# Mutations in a minibinder against a PIN-family toxin

The target was a putative PIN-family toxin component of a toxin-antitoxin system. Its site spanned helices and loops, mixing hydrophobic surfaces with acidic and basic patches.

Target sequence: MKVTVDTNFLISATQWDYSVAHKLLKKFILSDAKIFITQDILDETAEVLERDFEYSKNEAKNIIEKILLFAKLIEPKQKVEIIKDDPDDNKVIECAIEPSSHYIVTYDGHLLKLKEYKGIKIMKPEGILRSFSH

Starting 63-residue binder: QPSAQALRIVREFFTPGGFRSAKPMTKEQLKAAADRYVARNADRYSAADFNLTEESFPSADDQ

The predicted pose of the binder on its target:
């Protein structure tokens, strides 16, 4: 299974030990799912860790290094302008198109309103976590 | 079945504070950080959108 995740997923999955995102990340790793991100997503994650969680640059770097143990860093080649109000959300779609991800896993309302783009399903962590309950 | 690498990642980092092990944080500190993050993104998210509950944060004894 191939999934693309964004900053809000990474923050919830790594900083909240008992969140739905943390539980889902564990299931992705145990199933050897391919988890895709971009450098822009990592840079935003580090910025949030420093700014909102008050990590030092070295502490944030250590967390980013842990993310790279389970996530694949890719460089999208195609630009997308589906969401005109938020260029950062288009970058998440670009990240999903490049490896042909099956899912975008996000809490972002702008992305969730699309429901699907080019066969890529856009879902909250809760929706995907339920699919592992079989 | 899970790969050896998958099992090592789960063993090392899926423990209380495993991704935060370089910085011990209290439950109060983590809640404050979550509130700052949600407030900064209030046009996009709320705490309910992240499905955050009191159980999402470790107890004081886990920090």
């Amino acid at each position: 299974m191939k999934v693309t995740v964004d900053t809000n997923f990474l923050i919830s999955a790594t900083q909240w030990d008992y969140s739905v995102a943390h539980k889902l990340l564990k299931k992705f790793i145990l199933s050897d799912a391919k988890i895709f991100i971009t450098q822009d997503i990592l840079d935003e994650t580090a910025e949030v860790l420093e700014r909102d969680f008050e990590y030092s640059k070295n502490e944030a770097k250590n967390i980013i290094e842990k993310i790279l143990l389970f996530a694949k860093l890719i460089e999208p080649k195609q630009k997308v302008e589906i969401i005109k109000d938020d260029p950062d959300d288009n970058k998440v779609i670009e990240c999903a198109i490049e490896p042909s991800s099956h899912y975008i896993v996000t809490y972002d309302g702008h992305l969730l309103k699309l429901k699907e783009y080019k066969g890529i399903k856009i879902m909250k962590p809760e929706g995907i976590l339920r699919s592992f309950s079989h | 079945q899970p790969s050896a690498q998958a099992l090592r990642i789960v063993r090392e980092f899926f423990t209380p504070g495993g991704f935060r092990s370089a910085k011990p944080m209290t439950k109060e500190q983590l809640k404050a950080a979550a509130d700052r993050y949600v407030a900064r993104n209030a046009d996009r998210y709320s705490a309910a959108d992240f499905n955050l509950t009191e159980e999402s944060f470790p107890s004081a004894d886990d920090q």

All structures and binding effects were computed rather than measured, and may be mistaken. Residues belong to the binder unless marked as the target's.

## Candidate 1

With G to P at position 17, A to R at 22 and R to K at 40 in the binder, predicted affinity fell. K40 kept the salt bridge to target D52, and R22 made no lasting contact. Proline, which is rigid and lacks an amide hydrogen, lost glycine's backbone hydrogen bond to target D17 and may have distorted the loop.

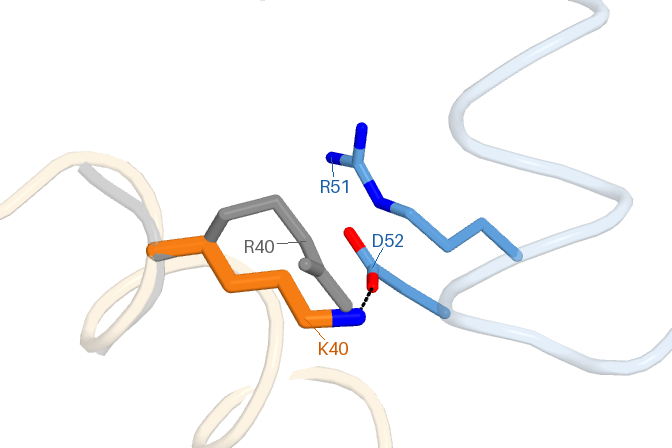
R to K at position 40, with the old side chain gray, the new one orange, and target R51 and D52 blue. In every panel, a dashed line is a polar contact in that particular model; the discussion ignores those that don't recur across predictions.

## Candidate 2

Against the starting design, G to H at position 18 with S to K at 56 likely lost on predicted binding. H18 retained the backbone hydrogen bond to target K66, while K56 gave up only marginal loop contacts. Neither change clearly explained the decline.

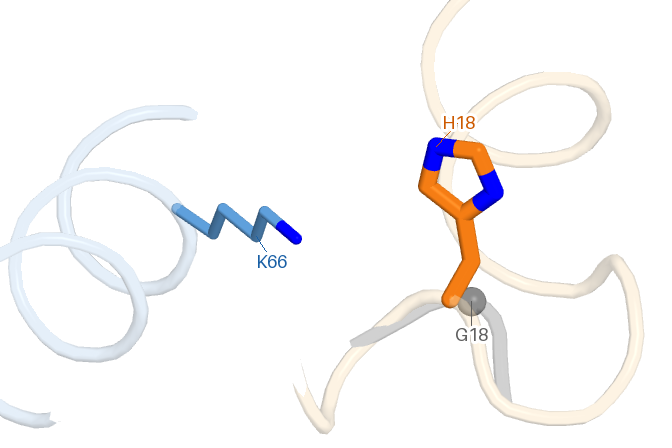
G to H at position 18, beside target K66.

## Candidate 3

Our model estimated that F to Y at position 13, A to F at 34 and S to D at 59 together boosted binding. In helix 2, A34 had reached only target W16, whereas F34 also packed against target I11, S12, Q15 and F53, plausibly filling empty space. D59 formed a salt bridge with target K27, and Y13 preserved the old contacts. All three were carried forward, their separate contributions unknown.

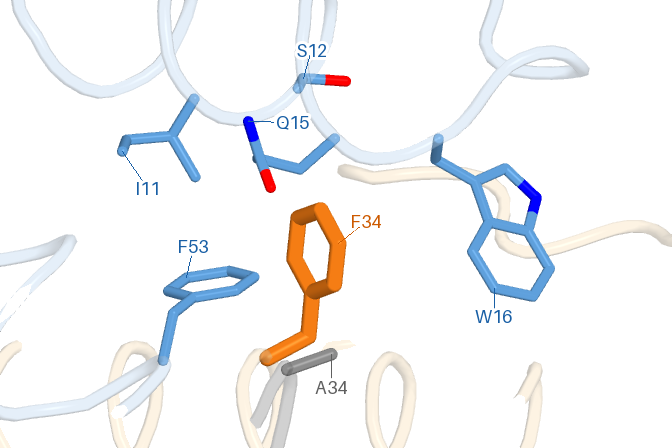
A to F at position 34, among target I11, S12, Q15, W16 and F53.

## Candidate 4

With candidate 3 as the baseline, Y to F at position 45 raised predicted affinity. This loop residue stayed against target N8 and Y107 but no longer touched target D108. Removing the hydroxyl may have avoided the cost of partly burying a polar group. The mutation was kept.

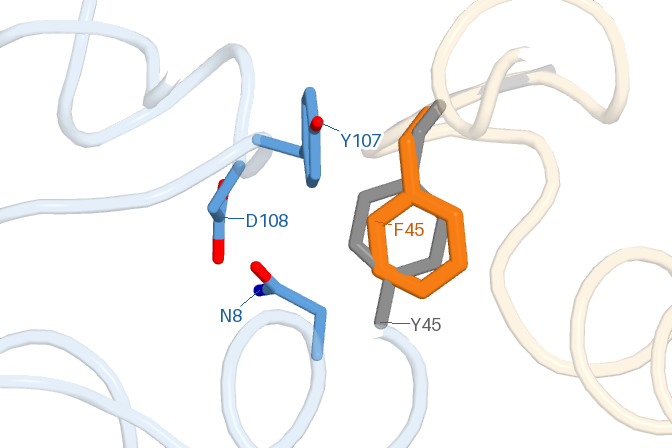
Y to F at position 45, near target N8, Y107 and D108.

## Candidate 5

Put simply, M to G at position 25, K to F at 27 and R to Y at 36 were predicted to loosen binding. Y36 still touched target D52 but lost arginine's hydrogen bond to that backbone and its salt bridge with target E54. Packing on target Y55 and W16 also diminished, so the cost may have been shared.

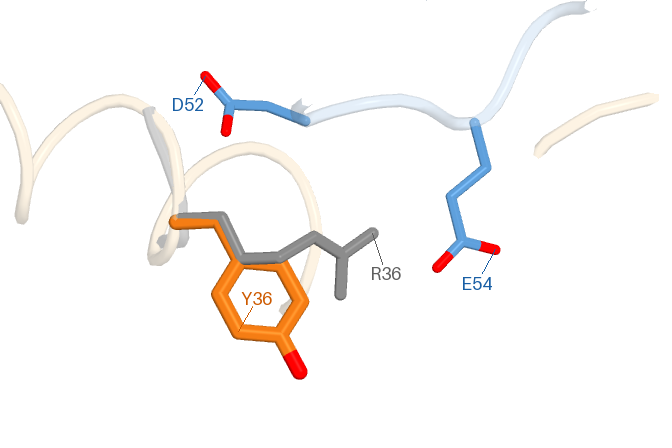
R to Y at position 36, beside target D52 and E54.

## Candidate 6

For K to R at position 27 with F to G at 45, computed binding went down. R27 lay against target W16 as lysine had. The likelier cause was G45, which had no side chain to cover target N8 and Y107.

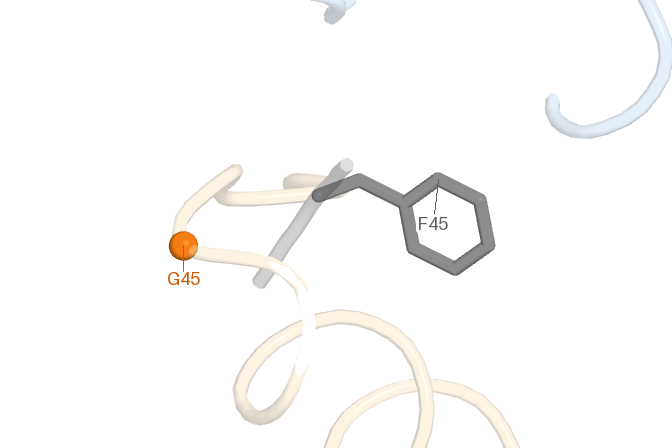
F to G at position 45, with the old binder overlaid on the new pose.

## Candidate 7

When F to Y at position 34 and P to D at 58 were introduced, predicted affinity fell sharply. Y34 kept only target W16 from phenylalanine's broad set of neighbours, suggesting that the pocket could not accommodate a hydroxyl. D58 lost just a glancing contact with target D17, though removing proline could also have loosened the loop.

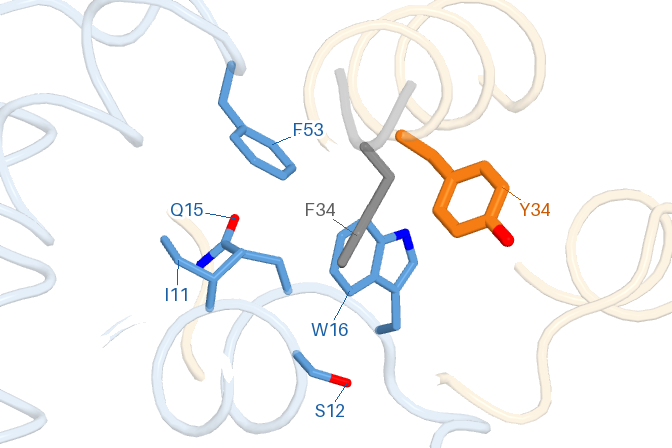
F to Y at position 34, with target I11, S12, Q15, W16 and F53.

## Candidate 8

Against the best design so far, F to E at position 14 with K to I at 27 likely lost on modelled binding. E14 traded packing across target H22, L25, K26 and I29 for a salt bridge with target K26, apparently a poor exchange on this partly hydrophobic surface. I27 maintained contact with target W16.

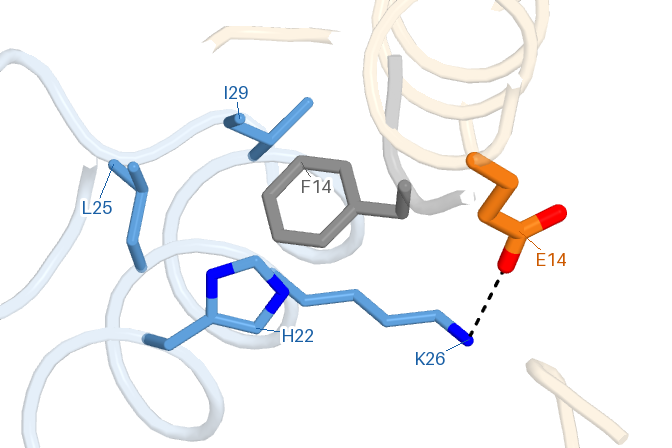
F to E at position 14, with target H22, L25, K26 and I29.

## Candidate 9

Our model estimated that P to A at position 2, Y to Q at 37 and F to H at 45 greatly diminished binding. A2 and H45 preserved the earlier packing, but Q37, in helix 2, no longer reached target I11 or D52. Both Q37 and H45 hydrogen-bonded to target N8, suggesting that polar contacts could not replace the more hydrophobic rings.

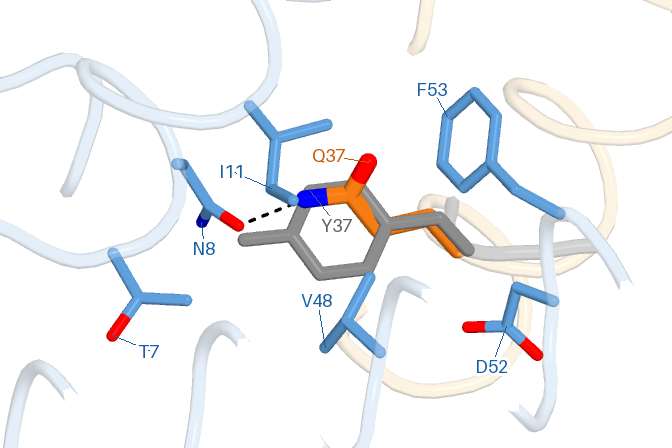
Y to Q at position 37, with target N8, I11, V48 and D52.

## Candidate 10

With candidate 4 as the baseline, A to G at position 33, Y to L at 37 and S to D at 56 lowered predicted affinity. L37 lost tyrosine's hydrogen bond to the target N8 backbone and only grazed the surrounding residues, while G33 scarcely reached target F53. New hydrogen bonds from D56 to the backbone of target D17, Y18 and S19 apparently did not compensate.

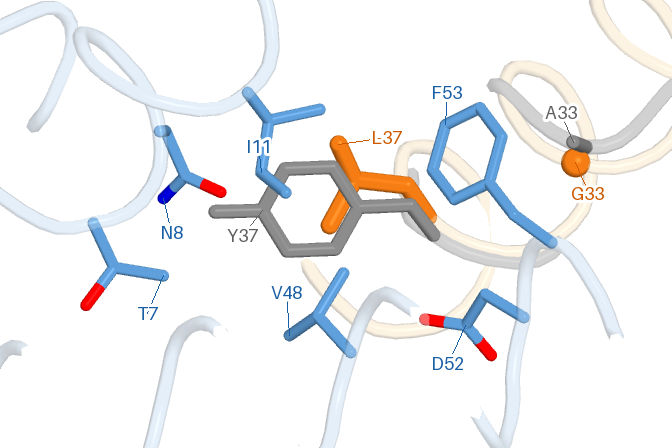
Y to L at position 37 and A to G at 33, with target N8, I11, V48, D52 and F53.

## Candidate 11

In short, N to G at position 51, S to A at 56 and D to S at 59 left predicted binding about as tight as before. N51 and D59 had made little or no contact in candidate 4, and position 56 exchanged target Y18 for target W16. These loop positions seemed to tolerate small residues, but the mutations were not kept.

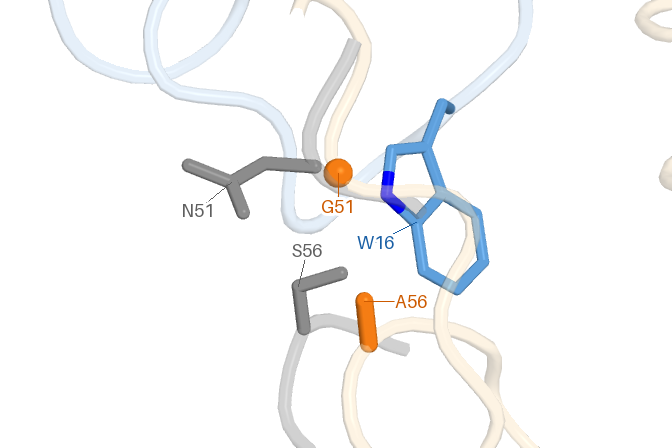
S to A at position 56 and N to G at 51 near target W16, with the old binder overlaid on the new pose.

## Candidate 12

For A to G at position 33 alone, computed binding stayed about level. Alanine's methyl contact with target F53 therefore seemed dispensable, and its loss was unlikely to explain candidate 10. Candidate 4 remained the best design so far.

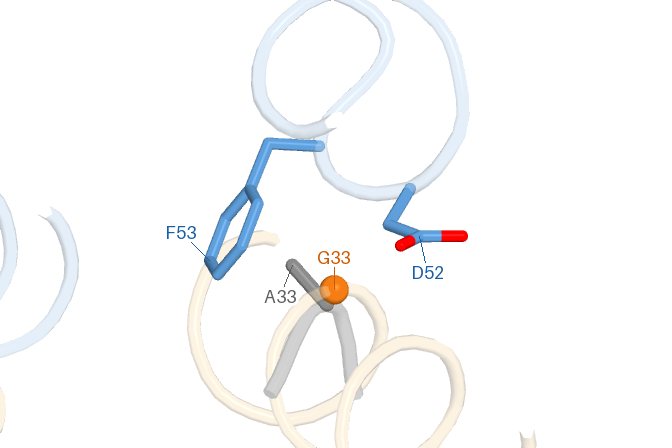
A to G at position 33, near target D52 and F53.

## Candidate 13

With Y to A at position 37, D to L at 49 and S to P at 56 in the binder, predicted affinity fell. A37 touched only target D52, leaving target N8, I11 and V48 behind. L49 lost aspartate's packing on target Y107 and its salt bridge with target K124. Either loss could have mattered, whereas P56 still met target Y18.

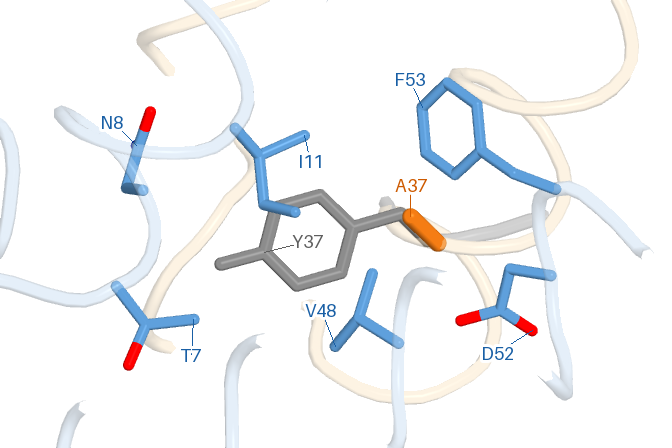
Y to A at position 37, with target N8, I11, V48 and D52.

## Candidate 14

Against the best design so far, A to G at position 33 with S to N at 56 likely won on predicted binding. Because G33 alone had been neutral, the gain probably came from N56 or the pairing. Asparagine rested on target Y18 just as serine had, so its contacts offered no clear explanation. Both mutations were carried forward.

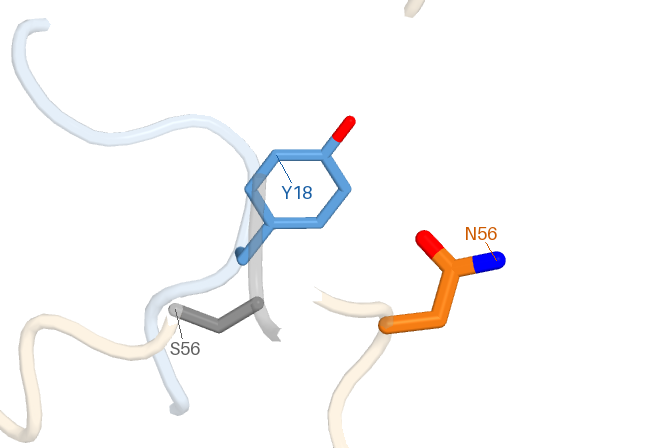
S to N at position 56 beside target Y18, with the old binder overlaid on the new pose.

## Candidate 15

Our model estimated that Y to K at position 13 diminished binding. In helix 1, tyrosine had lain against target K66 and L69. Lysine kept the leucine contact but placed a positive charge near target K66, probably replacing useful packing with repulsion.

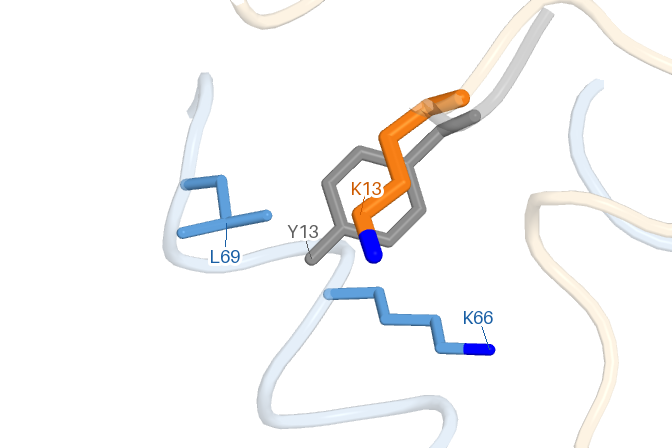
Y to K at position 13, beside target K66 and L69.

## Candidate 16

With candidate 14 as the baseline, L to Q at position 7 and N to D at 56 greatly lowered predicted affinity. Q7 lost only a faint contact with target L30, and D56 gained hydrogen bonds to the backbone of target D17 and Y18. As in candidate 10, which also carried D56, K27 and K31 came away from target W16. These contacts did not fully explain so large a drop.

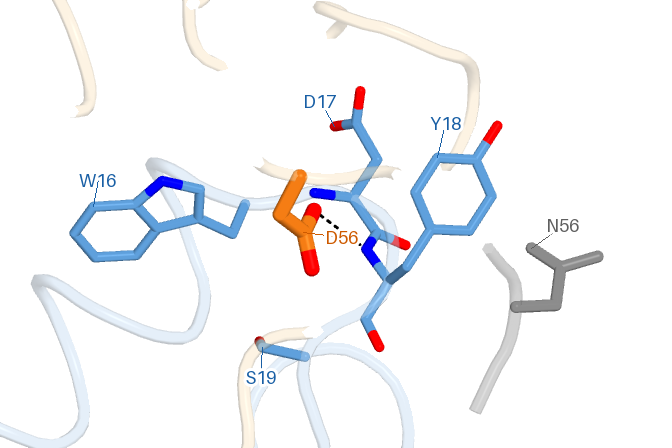
N to D at position 56 near target W16, D17, Y18 and S19, with the old binder overlaid on the new pose.

## Candidate 17

Put simply, R to N at position 44 was predicted to make the binder hold less tightly. This loop arginine had formed salt bridges with target D86, D89 and D108. Neutral asparagine hydrogen-bonded to target D86 and H110 instead, suggesting that the acidic cluster preferred a positive charge.

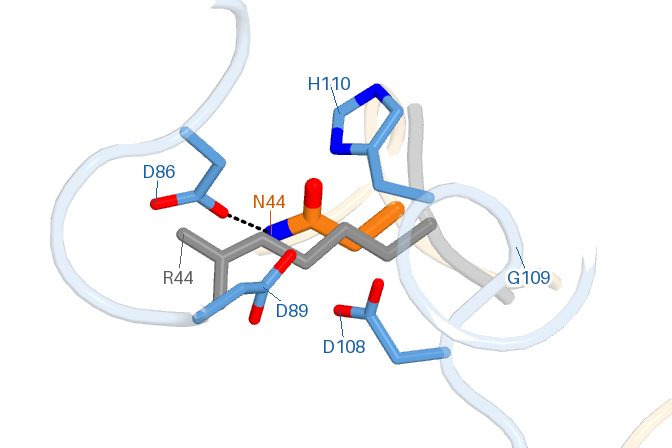
R to N at position 44, with target D86, D89, D108, G109 and H110.

## Final design and target preferences

Candidate 14 was the best overall, with predicted binding far better than the start. It carried Y13, G33, F34, F45, N56 and D59.

Final sequence: QPSAQALRIVREYFTPGGFRSAKPMTKEQLKAGFDRYVARNADRFSAADFNLTEENFPDADDQ

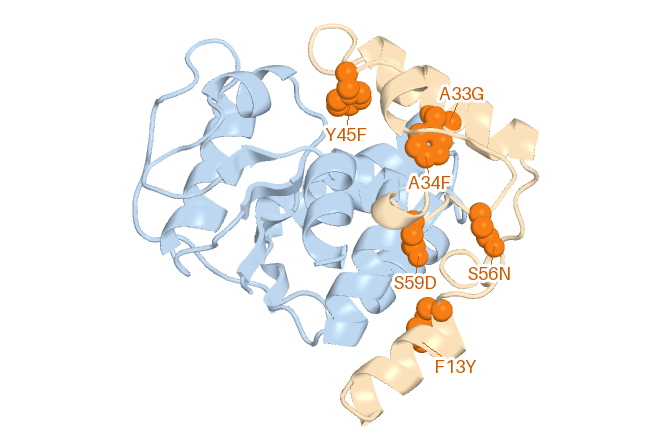
The final complex, with the target pale blue, the binder pale orange and the mutated side chains as orange spheres.

The predictions favored an interface carried by aromatic residues: F34 in the pocket beside target W16 and F53, Y37 against target N8 and I11, F45 on target Y107, and rings at positions 13 and 14 against the target's helices. Phenylalanine was preferred to tyrosine at 45 and probably at 34, although positions 14, 34 and 37 were only changed alongside others.

Around this core, the predictions favored arginine at 44 facing the acidic cluster and, less certainly, arginine at 36 and asparagine at 56. They disfavored small or more polar replacements for the core rings, a positive charge at 13, and combinations containing proline at 17 or aspartate at 56. New hydrogen bonds did not reliably make up for lost packing or salt bridges.